# An antibody Fv against the DUF4351 domain-containing protein of Fimbriiglobus ruber

A proline near the start of a helix sits in the middle of this site, with aromatic rings from both antibody chains gathered around it. It belongs to our target, the DUF4351 domain-containing protein of Fimbriiglobus ruber. All structures and binding outcomes here are computed predictions, and none has been measured.

Target sequence: MEMTESQVVNEWISRGEARGRLVGRRQSLLRLLTKRFSGAVPDEVVRFINEQESPEVLDHWFDAAVEVYTFPQFLAVLKM

Starting Fv: VH: EVQLVQSGAEVKKPGESLKISCKGSGYTFALYQMHWVRQAPGQRLEWMGSIYEPIGFTAYNQKFKDRFVFSLDTSVSTAYLQISSLKAEDTAVYYCARYDPAGLDYWGQGTTVTVSS VL: DIQMTQSPSSVSASVGDRVTITCSASQGVGRGVNWYQQKPGKAPKLLIYHASSLLSGVPSRFSGSGSGTDFTLTISSLQPEDFATYYCQYAGYFPFTFGGGTKLEIK

Predicted complex (target, then binder):
């Protein structure tokens, strides 16, 4: 059944795409923070964002990073 | 109802160490940033830094990075400021203050530290 | 780091006067400026956040304005209890920095 080989390849592509979307969300959030707040994002915040595996949580953090007025307000949103 | 109560005044000699406590009540202590601000006699307020437990975050004003250490004990809702190798210029009032998204909305009463030979 | 330059360093005014205190940031800070009142021997008290938002419980005679580099605290009709030192604060990012303070004396 030649379809089994195609199923394996499609699954690898799908996992790569899901990982790429996570990396992209993390990078976009970090770039937004740097642009909005005119400074290097603290290492603890970078680590916390890069450890997040939920696209939905990353999207919520991105929305917060757009909406808050100050970096300490954004920091208060970060919790596990 | 929110209160921050700090430990009492300290008189020290140069080279000694001290640890100031700041006990919070009336709110969920571990979910808020705690900030430290000092004021030398007749001088402006000076932000020292902040600590935020939920993400293991600390930030220090560069001026205070070497001899000043923030810590928390959330089991007793208390923040600590430790100062080592005290100098005469460390003579000041030290405040803890809670961060709310509006700003530093509740402050401790201050701890007066006097460092003299 | 953002430097906050506050003026005047002191002001003497009568009850009922309008008082204006200014604060200038070393670079653009949007509206990331707060204002505090400090009475002798007491901790500071937050009055204004985000340049112009009045904290709940603060009298309406206090107002804040400004954006970018130039910020103003105004007391529209000075009361005897307003004798204090006032500080602006950059709070948009770390480090926070305070202005030099303005001592308001009732005279």
């Amino acid at each position: 059944m030649e379809m089994t080989e195609s199923q394996v390849v499609n699954e690898w592509i799908s996992r790569g795409e899901a990982r790429g979307r996570l990396v992209g969300r993390r990078q976009s959030l970090l770039r937004l923070l740097t642009k909005r707040f005119s400074g290097a994002v603290p290492d603890e915040v970078v680590r916390f964002i890069n450890e997040q595996e939920s696209p939905e949580v990353l999207d919520h953090w991105f929305d917060a990073a757009v909406e808050v007025y100050t970096f300490p307000q954004f920091l208060a949103v970060l919790k596990m | 109802e929110v209160q921050l109560v700090q430990s009492g005044a300290e008189v020290k000699k140069p080279g000694e160490s001290l640890k100031i406590s700041c006990k919070g009540s009336g709110y969920t202590f571990a979910l808020y940033q705690m900030h430290w601000v000092r004021q030398a006699p007749g001088q402006r307020l000076e932000w020292m830094g902040s600590i935020y437990e939920p993400i293991g975050f600390t930030a220090y004003n560069q001026k205070f990075k070497d001899r000043f250490v923030f810590s928390l004990d959330t089991s007793v809702s208390t923040a600590y400021l430790q100062i080592s190798s005290l100098k005469a210029e460390d003579t000041a009032v030290y405040y803890c203050a809670r961060y709310d998204p509006a700003g530093l909305d509740y402050w401790g009463q201050g701890t007066t530290v006097t460092v003299s030979s | 780091d953002i430097q906050m330059t506050q003026s005047p360093s002191s002001v003497s005014a009568s009850v009922g006067d309008r008082v204006t205190i200014t604060c200038s940031a070393s670079q653009g800070v949007g509206r990331g400026v707060n204002w505090y009142q400090q009475k002798p021997g007491k901790a500071p008290k937050l009055l204004i956040y985000h340049a112009s938002s009045l904290l709940s419980g603060v009298p309406s005679r206090f107002s804040g304005s400004g954006s970018g580099t130039d910020f103003t605290l105004t007391i529209s009709s000075l009361q005897p209890e307003d004798f204090a030192t006032y500080y602006c604060q950059y709070a948009g990012y770390f480090p926070f920095t305070f202005g030099g303070g303005t001592k308001l004396e009732i005279k």

Numbering is sequential along each chain. Binder residues carry VH or VL, and residues without a chain label are the target's.

That proline is Pro72, and the rings are VH Tyr99, VL Phe94 and VL Phe96. CDR-H2 covers the same helix from Leu75 to Lys79, while CDR-L3 meets Phe71 and Phe37. Each candidate is made from, and compared with, the best design so far, called the reference.

## The heavy chain along the Pro72 helix

VH p.Thr58Ser/p.Tyr99Leu is a much poorer predicted binder than the starting Fv. In the reference, VH Tyr99 of CDR-H3 hydrogen-bonds to Thr70 and lies against Pro72 and Gln73, whereas VH Thr58 only grazes Glu44. The candidate has no reliable pose. Losing the tyrosine's ring and hydroxyl is the likelier cause, though neither mutation is isolated.

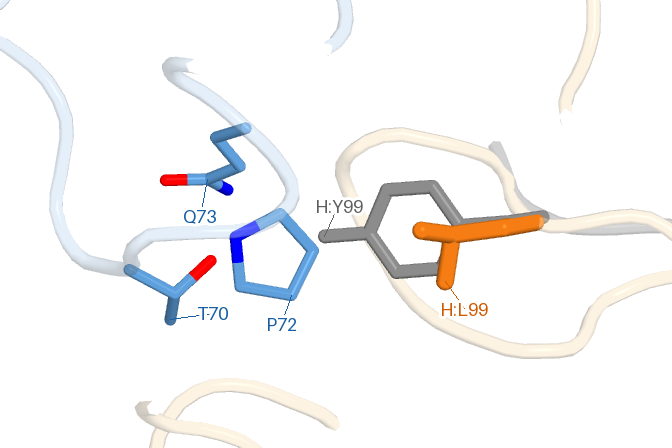
VH p.Tyr99Leu is laid onto the reference pose, with the old side chain gray, the new one orange, and target Thr70, Pro72 and Gln73 blue. Dashes in these pictures mark polar contacts in a single prediction; the text follows the consensus of the predictions, so the two can differ.

VH p.Tyr52Asp/p.Tyr99Asp also gives a far poorer predicted binder. VH Tyr52 of CDR-H2 normally covers Leu75 and Ala76 and hydrogen-bonds to the backbone of Ala76 and Leu78. The new complex cannot be placed with confidence, plausibly because short carboxylates are costly to bury where aromatic rings meet a largely nonpolar helix face.

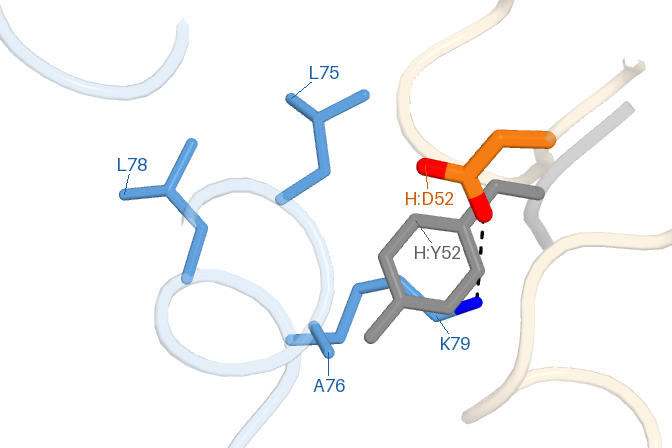
VH p.Tyr52Asp is shown with target Leu75, Ala76, Leu78 and Lys79.

With VH p.Tyr52Ala/VL p.Arg31Leu, the Fv is a much poorer predicted binder, and its pose is uncertain. VL Arg31, in CDR-L1, has no consistent target contact at this stage. Suspicion therefore falls on the alanine, whose methyl group can supply neither the tyrosine's broad surface nor its hydrogen bonds.

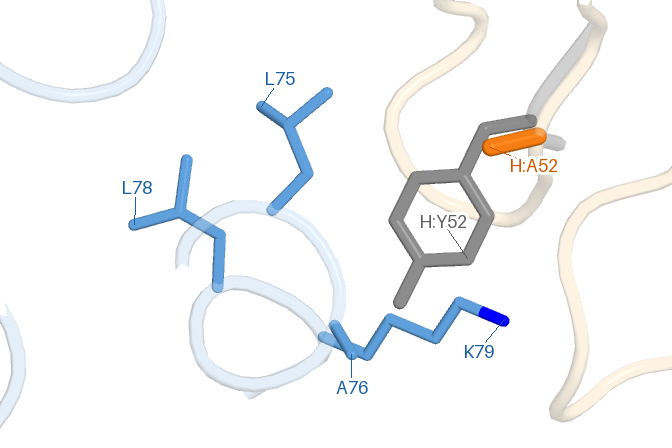
VH p.Tyr52Ala appears beside target Leu75, Ala76, Leu78 and Lys79.

The CDR-H2 pair VH p.Tyr52Ile/p.Ile55Phe makes a far poorer predicted binder. VH Ile55 ordinarily nestles among Phe48, Leu75 and Leu78. Both replacements are hydrophobic, yet no dependable pose emerges, which suggests that this patch asks for a particular shape, or for the tyrosine hydroxyl, as well as nonpolar surface.

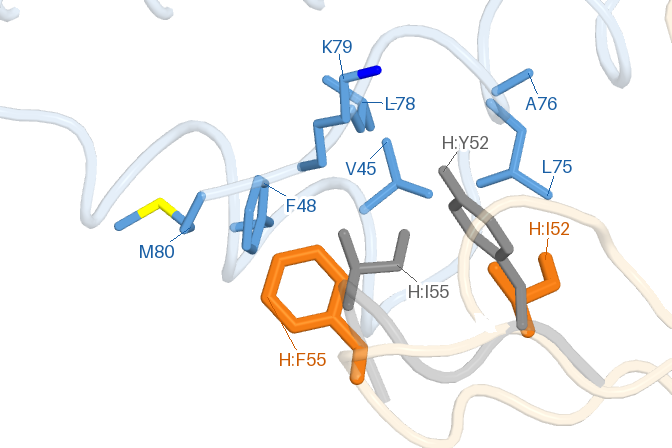
VH p.Tyr52Ile/p.Ile55Phe is overlaid on the reference pose near target Phe48, Leu75, Ala76 and Leu78.

## CDR-L3 beside Phe37 and Phe71

VH p.Tyr52Ala/VL p.Tyr93Arg is a much poorer predicted binder. VL Tyr93 rests against Phe37, Gly39 and Phe71 and hydrogen-bonds to the Ala40 backbone. This candidate takes an aromatic ring from each chain and has no trustworthy pose. Since the same alanine already appears in a heavy loss, the arginine's share is unknown.

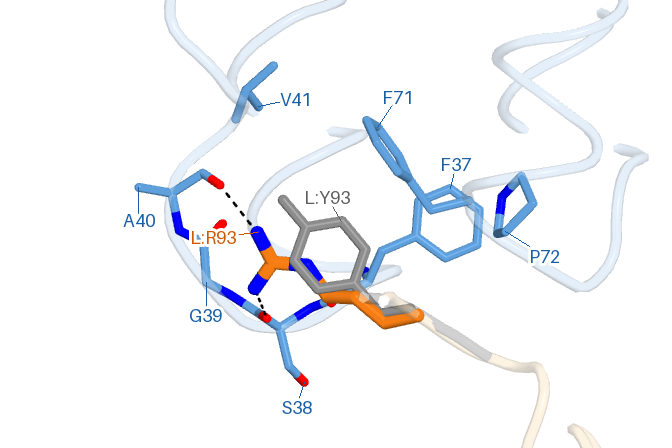
VL p.Tyr93Arg is shown with target Phe37, Gly39, Ala40 and Phe71.

A far poorer predicted binder also comes from VL p.Gly92Ser/p.Tyr93Pro. In the reference, VL Gly92 makes a main-chain hydrogen bond with the backbone of Phe71. Replacing a flexible glycine and putting proline next to it could bend the loop away from that bond, but the pose is too uncertain to tell.

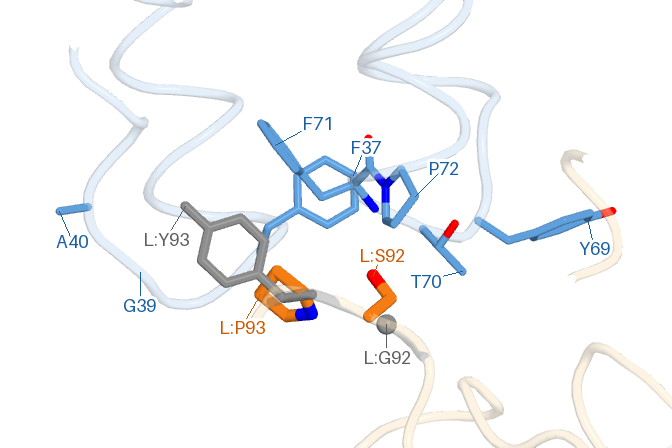
VL p.Gly92Ser/p.Tyr93Pro is laid onto the reference pose by target Phe37, Thr70 and Phe71.

VH p.Ile55Met/VL p.Tyr93Gly yields a poorer predicted binder, though the drop is smaller. A flexible methionine replaces the branched side chain beside Phe48 and Leu78, and glycine removes the ring facing Phe37 and Phe71. Either could loosen the fit, and no reliable pose is available to separate them. The starting Fv remains the reference.

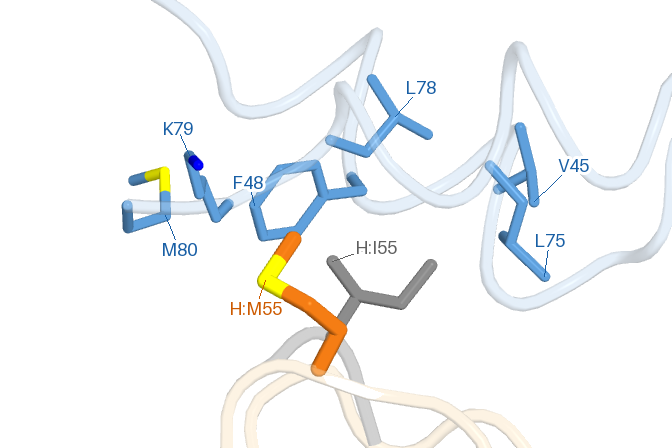
VH p.Ile55Met is superimposed on the reference pose beside target Phe48, Leu75 and Leu78.

## CDR-H1 and the stretch from Pro72 to Lys79

VH p.Gln33Met/p.Pro54Val is a better predicted binder and becomes the reference. VH Gln33 touches Leu75 and hydrogen-bonds to the Pro72 backbone; methionine gives up that bond and lies against both residues. VH Val54 keeps the proline's contact with Lys79.

The neighbors adjust too. VH Leu31 gains Lys79, VH Pro101 gains Ala76, VH Ile55 leaves Leu75, and VH Tyr52 shifts its hydrogen bonding from the Ala76 and Leu78 backbone to that of Leu75. A nonpolar side chain probably suits the Pro72 and Leu75 surface better than an amide, although releasing the CDR-H2 proline may matter as much.

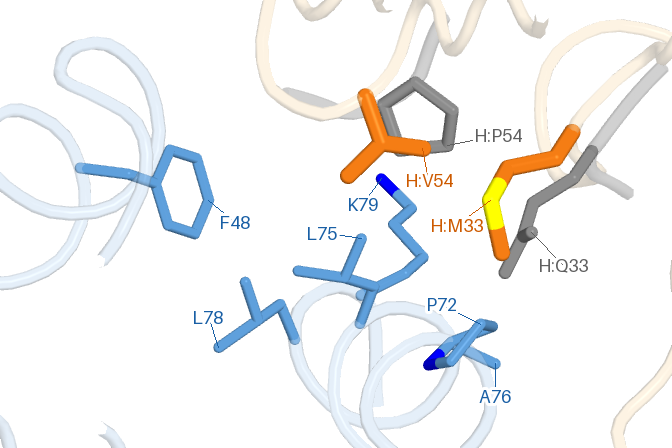
VH p.Gln33Met/p.Pro54Val is shown with target Pro72, Leu75, Ala76 and Lys79.

Against this reference, VH p.Leu31Ser/VL p.Ala91Asn is a much poorer predicted binder. Serine scarcely reaches Lys79, where leucine makes real contact, and asparagine only brushes Thr70 and Pro72, as alanine does. The VH Pro101 backbone gains a hydrogen bond to Gln73, but VL Arg31, which by now leans on Tyr69, loses that contact. Weaker packing at Lys79 and Tyr69 may explain the decline.

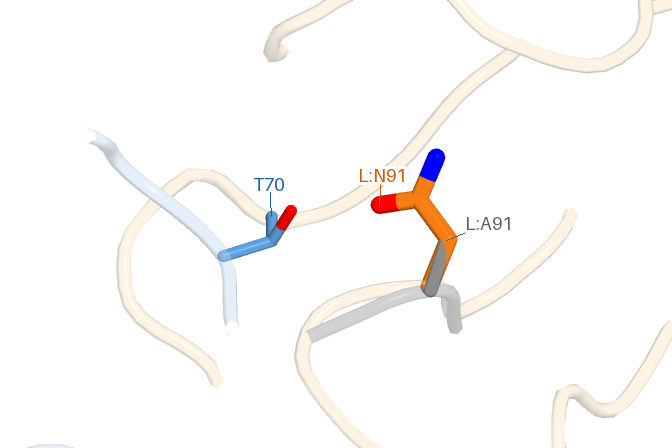
VL p.Ala91Asn appears next to target Thr70.

## CDR-L3 around Pro72 and the CDR-H2 rim

VH p.Leu31Phe/VL p.Phe96Arg produces a far poorer predicted binder, with no settled pose. It puts a bulkier residue at the Lys79 contact and swaps a ring against Pro72 for a charged group. Proline stacks well on aromatic faces, so the arginine looks the more damaging change.

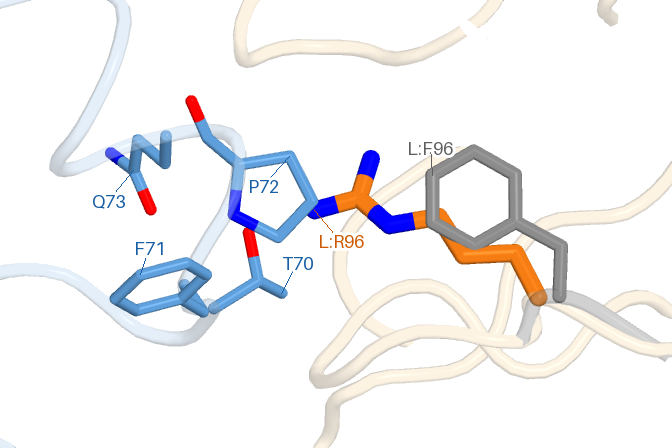
VL p.Phe96Arg is overlaid on the reference pose with target Thr70, Phe71, Pro72 and Gln73.

Combining VH p.Gly56Ala/p.Phe57Pro with VL p.Gly92Leu/p.Tyr93Pro gives a much poorer predicted binder. VH Gly56 only skims Glu44 and Arg47, but VH Phe57 covers Pro42 and Glu44, and the VL pair holds Phe71 and Phe37. Each loop loses a glycine and trades a ring for proline, so both may be distorted. The complex cannot be modelled confidently.

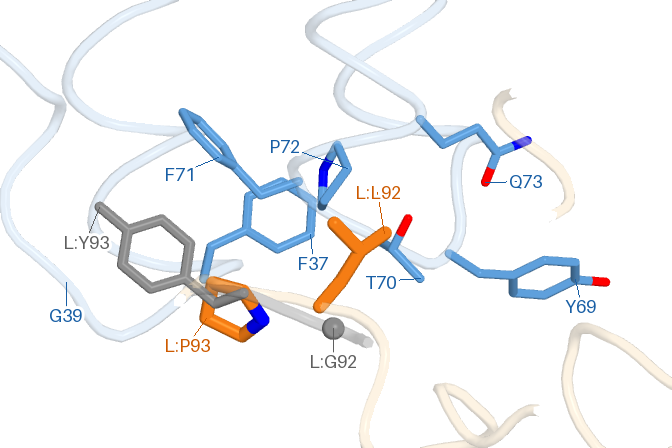
VL p.Gly92Leu/p.Tyr93Pro is laid onto the reference pose near target Phe37, Phe71 and Pro72.

VH p.Gly56Ala/VL p.Phe96Arg is likewise a far poorer predicted binder without a reliable pose. The glycine is peripheral, while the phenylalanine sits directly on Pro72. This arginine now accompanies a large loss with different partners, which points to a need for the ring, although the alanine might also strain CDR-H2.

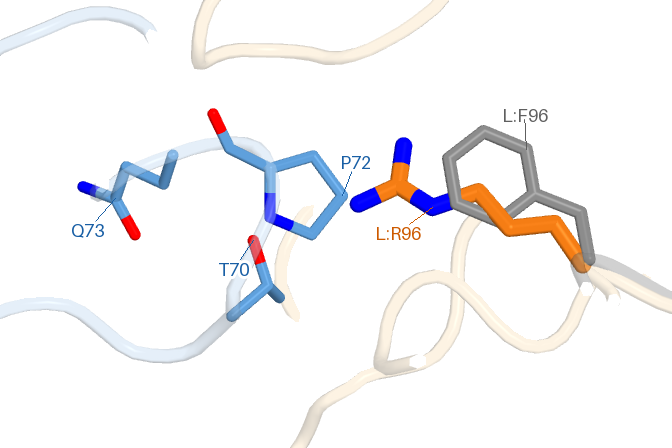
VL p.Phe96Arg is superimposed on the reference pose by target Thr70, Pro72 and Gln73.

## The Phe37 backbone and the Tyr69 loop

VL p.Ser53Asn/p.Tyr93Asn is a poorer predicted binder. VL position 53, in CDR-L2, makes no lasting contact with either side chain. VL Asn93 still touches Phe71 and hydrogen-bonds to the backbone of Phe37 instead of Ala40, but the ring's packing against Phe37 and Gly39 is gone. VL Arg31 also leaves Tyr69, and a new bond from the VH Pro101 backbone to Gln73 apparently does not compensate.

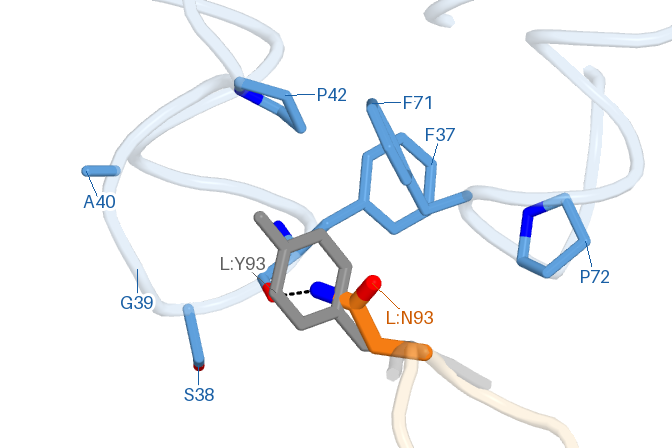
VL p.Tyr93Asn is shown with target Phe37, Gly39, Ala40 and Phe71.

VH p.Tyr32His/p.Phe57Tyr/p.Pro101Lys together with VL p.Tyr93Asn makes a better predicted binder, and all four mutations are carried forward. VH Tyr57 keeps Pro42 and Glu44 and also reaches Leu75. VH His32 just grazes Lys79, where tyrosine has no stable contact, and VH Lys101 trades the proline's packing on Ala76 for a glancing touch of Gln73.

VL Asn93 makes the same contacts as in the previous candidate. The gain therefore probably comes from the VH mutations, perhaps the wider reach of VH Tyr57, and the asparagine may simply be tolerated.

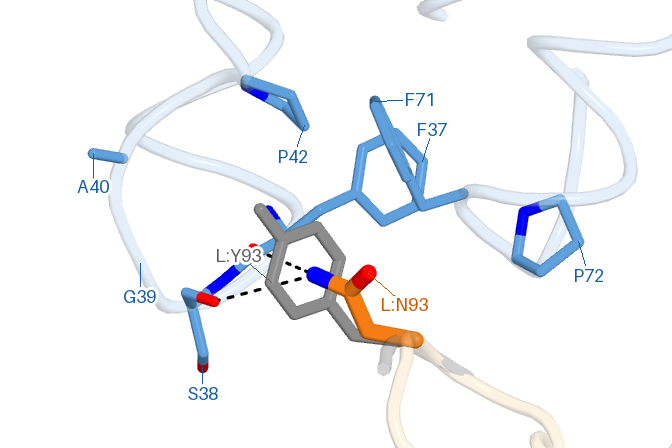
VL p.Tyr93Asn appears in this candidate among target Phe37, Ala40, Pro42 and Phe71.

Adding VH p.Ala102Arg/VL p.Ser52Thr gives a better predicted binder, which takes over as the reference. Neither position, in CDR-H3 and CDR-L2 respectively, holds a contact with the target before or after. Elsewhere, VL Arg31 gains a hydrogen bond to Tyr69. The effect may be indirect, as the mutated residues' own contacts do not explain it.

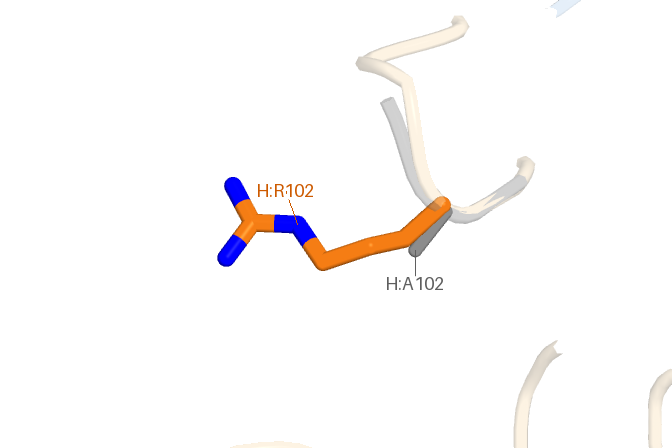
VH p.Ala102Arg is shown with no target residue near enough to draw.

## Where VH and VL meet over Phe71 and Pro72

VH p.Tyr99His/VL p.Gly92Lys is a much poorer predicted binder. VH Tyr99 now lies on Pro72 and Gln73 and hydrogen-bonds to the Gln73 backbone; the smaller histidine retains only Pro72. VL Lys92 preserves the main-chain bond to Phe71, touches Phe37 and bonds to the Arg36 backbone. VL Phe94 gains Phe71, and the VH Lys101 backbone bonds to Gln73, but VL Arg31 lets go of Tyr69 entirely. The lost contacts seem to matter more than the added ones.

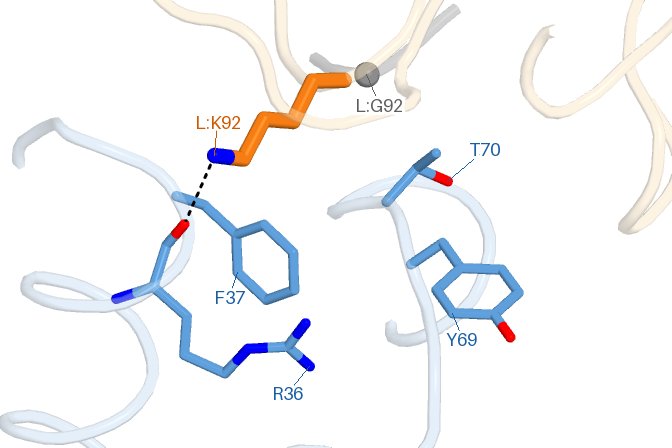
VL p.Gly92Lys is shown with target Arg36, Phe37, Tyr69 and Thr70.

With VL p.Gly92Arg/p.Phe96Ala, the result is a far poorer predicted binder. Arginine, like lysine, keeps the Phe71 bond and reaches the Arg36 backbone, while alanine loses touch with Pro72. Again VL Phe94 gains Phe71 and VL Arg31 parts from Tyr69. The repeated pattern suggests that a long side chain at VL 92 disturbs CDR-L1, on top of any cost of uncovering Pro72.

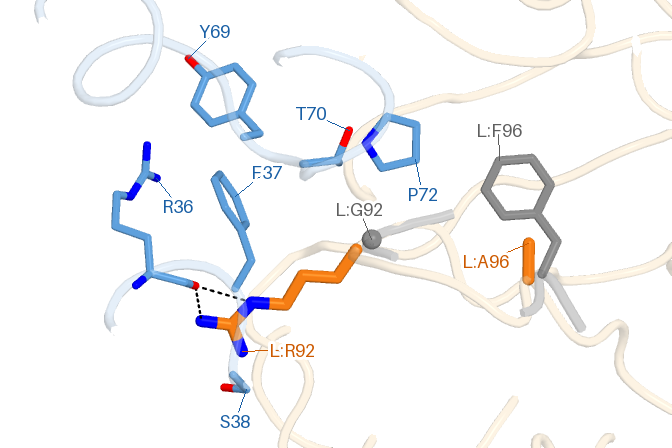
VL p.Gly92Arg/p.Phe96Ala appears with target Arg36, Phe37, Tyr69 and Pro72.

VH p.Tyr99Asp/VL p.Phe94Met is a much poorer predicted binder. Aspartate hardly reaches Pro72 and abandons Gln73. Methionine keeps the phenylalanine's contact with Pro72 but misses Leu75, and VH Met33 slips off Pro72 as well. Opening the nonpolar enclosure around the proline is the likely cost.

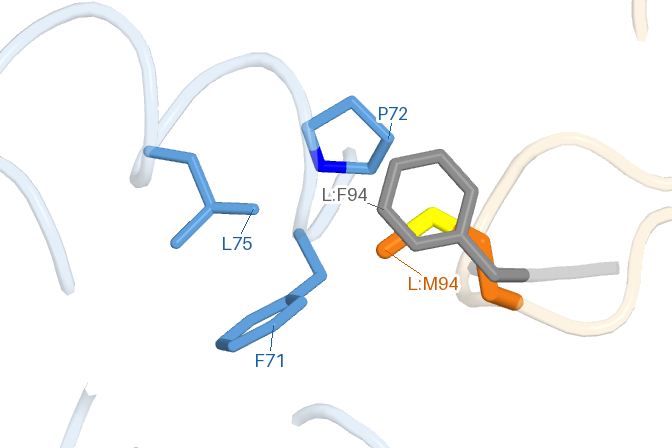
VL p.Phe94Met is shown beside target Phe71, Pro72 and Leu75.

## The whole interface

The best design carries VH p.Tyr32His/p.Gln33Met/p.Pro54Val/p.Phe57Tyr/p.Pro101Lys/p.Ala102Arg and VL p.Ser52Thr/p.Tyr93Asn. It is a far better predicted binder than the starting Fv, and its interface is modelled with confidence.

Final Fv: VH: EVQLVQSGAEVKKPGESLKISCKGSGYTFALHMMHWVRQAPGQRLEWMGSIYEVIGYTAYNQKFKDRFVFSLDTSVSTAYLQISSLKAEDTAVYYCARYDKRGLDYWGQGTTVTVSS VL: DIQMTQSPSSVSASVGDRVTITCSASQGVGRGVNWYQQKPGKAPKLLIYHATSLLSGVPSRFSGSGSGTDFTLTISSLQPEDFATYYCQYAGNFPFTFGGGTKLEIK

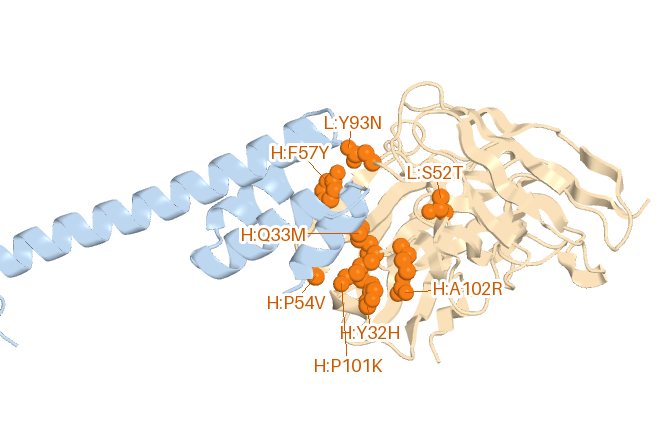
The final complex has the target in pale blue, the binder in pale orange, and side chains that differ from the start as orange spheres.

The predictions favor an aromatic and nonpolar enclosure for Pro72 and Leu75, built from VH Tyr99, VH Met33, VL Phe94 and VL Phe96. Further along, they favor VH Tyr52, which combines packing with a bond to the target backbone, and aliphatic side chains at VH 55 for Phe48 and Leu78 and at VH 31 and 54 for Lys79. An aromatic residue at VH 57 covers Pro42 and Glu44.

On the light-chain side, the favored arrangement keeps VL Gly92 bonded to the Phe71 backbone, with VL Arg31 and VL His50 against Tyr69. VL 93 can be tyrosine or asparagine, each of which touches Phe71 and bonds to nearby target backbone.

Because the mutations always come in groups, these preferences are inferences. With that caveat, the predictions argue against small, aliphatic or charged replacements for the central rings, against proline at VH 57 or VL 93, and against a side chain at VL 92, even one that adds contacts of its own.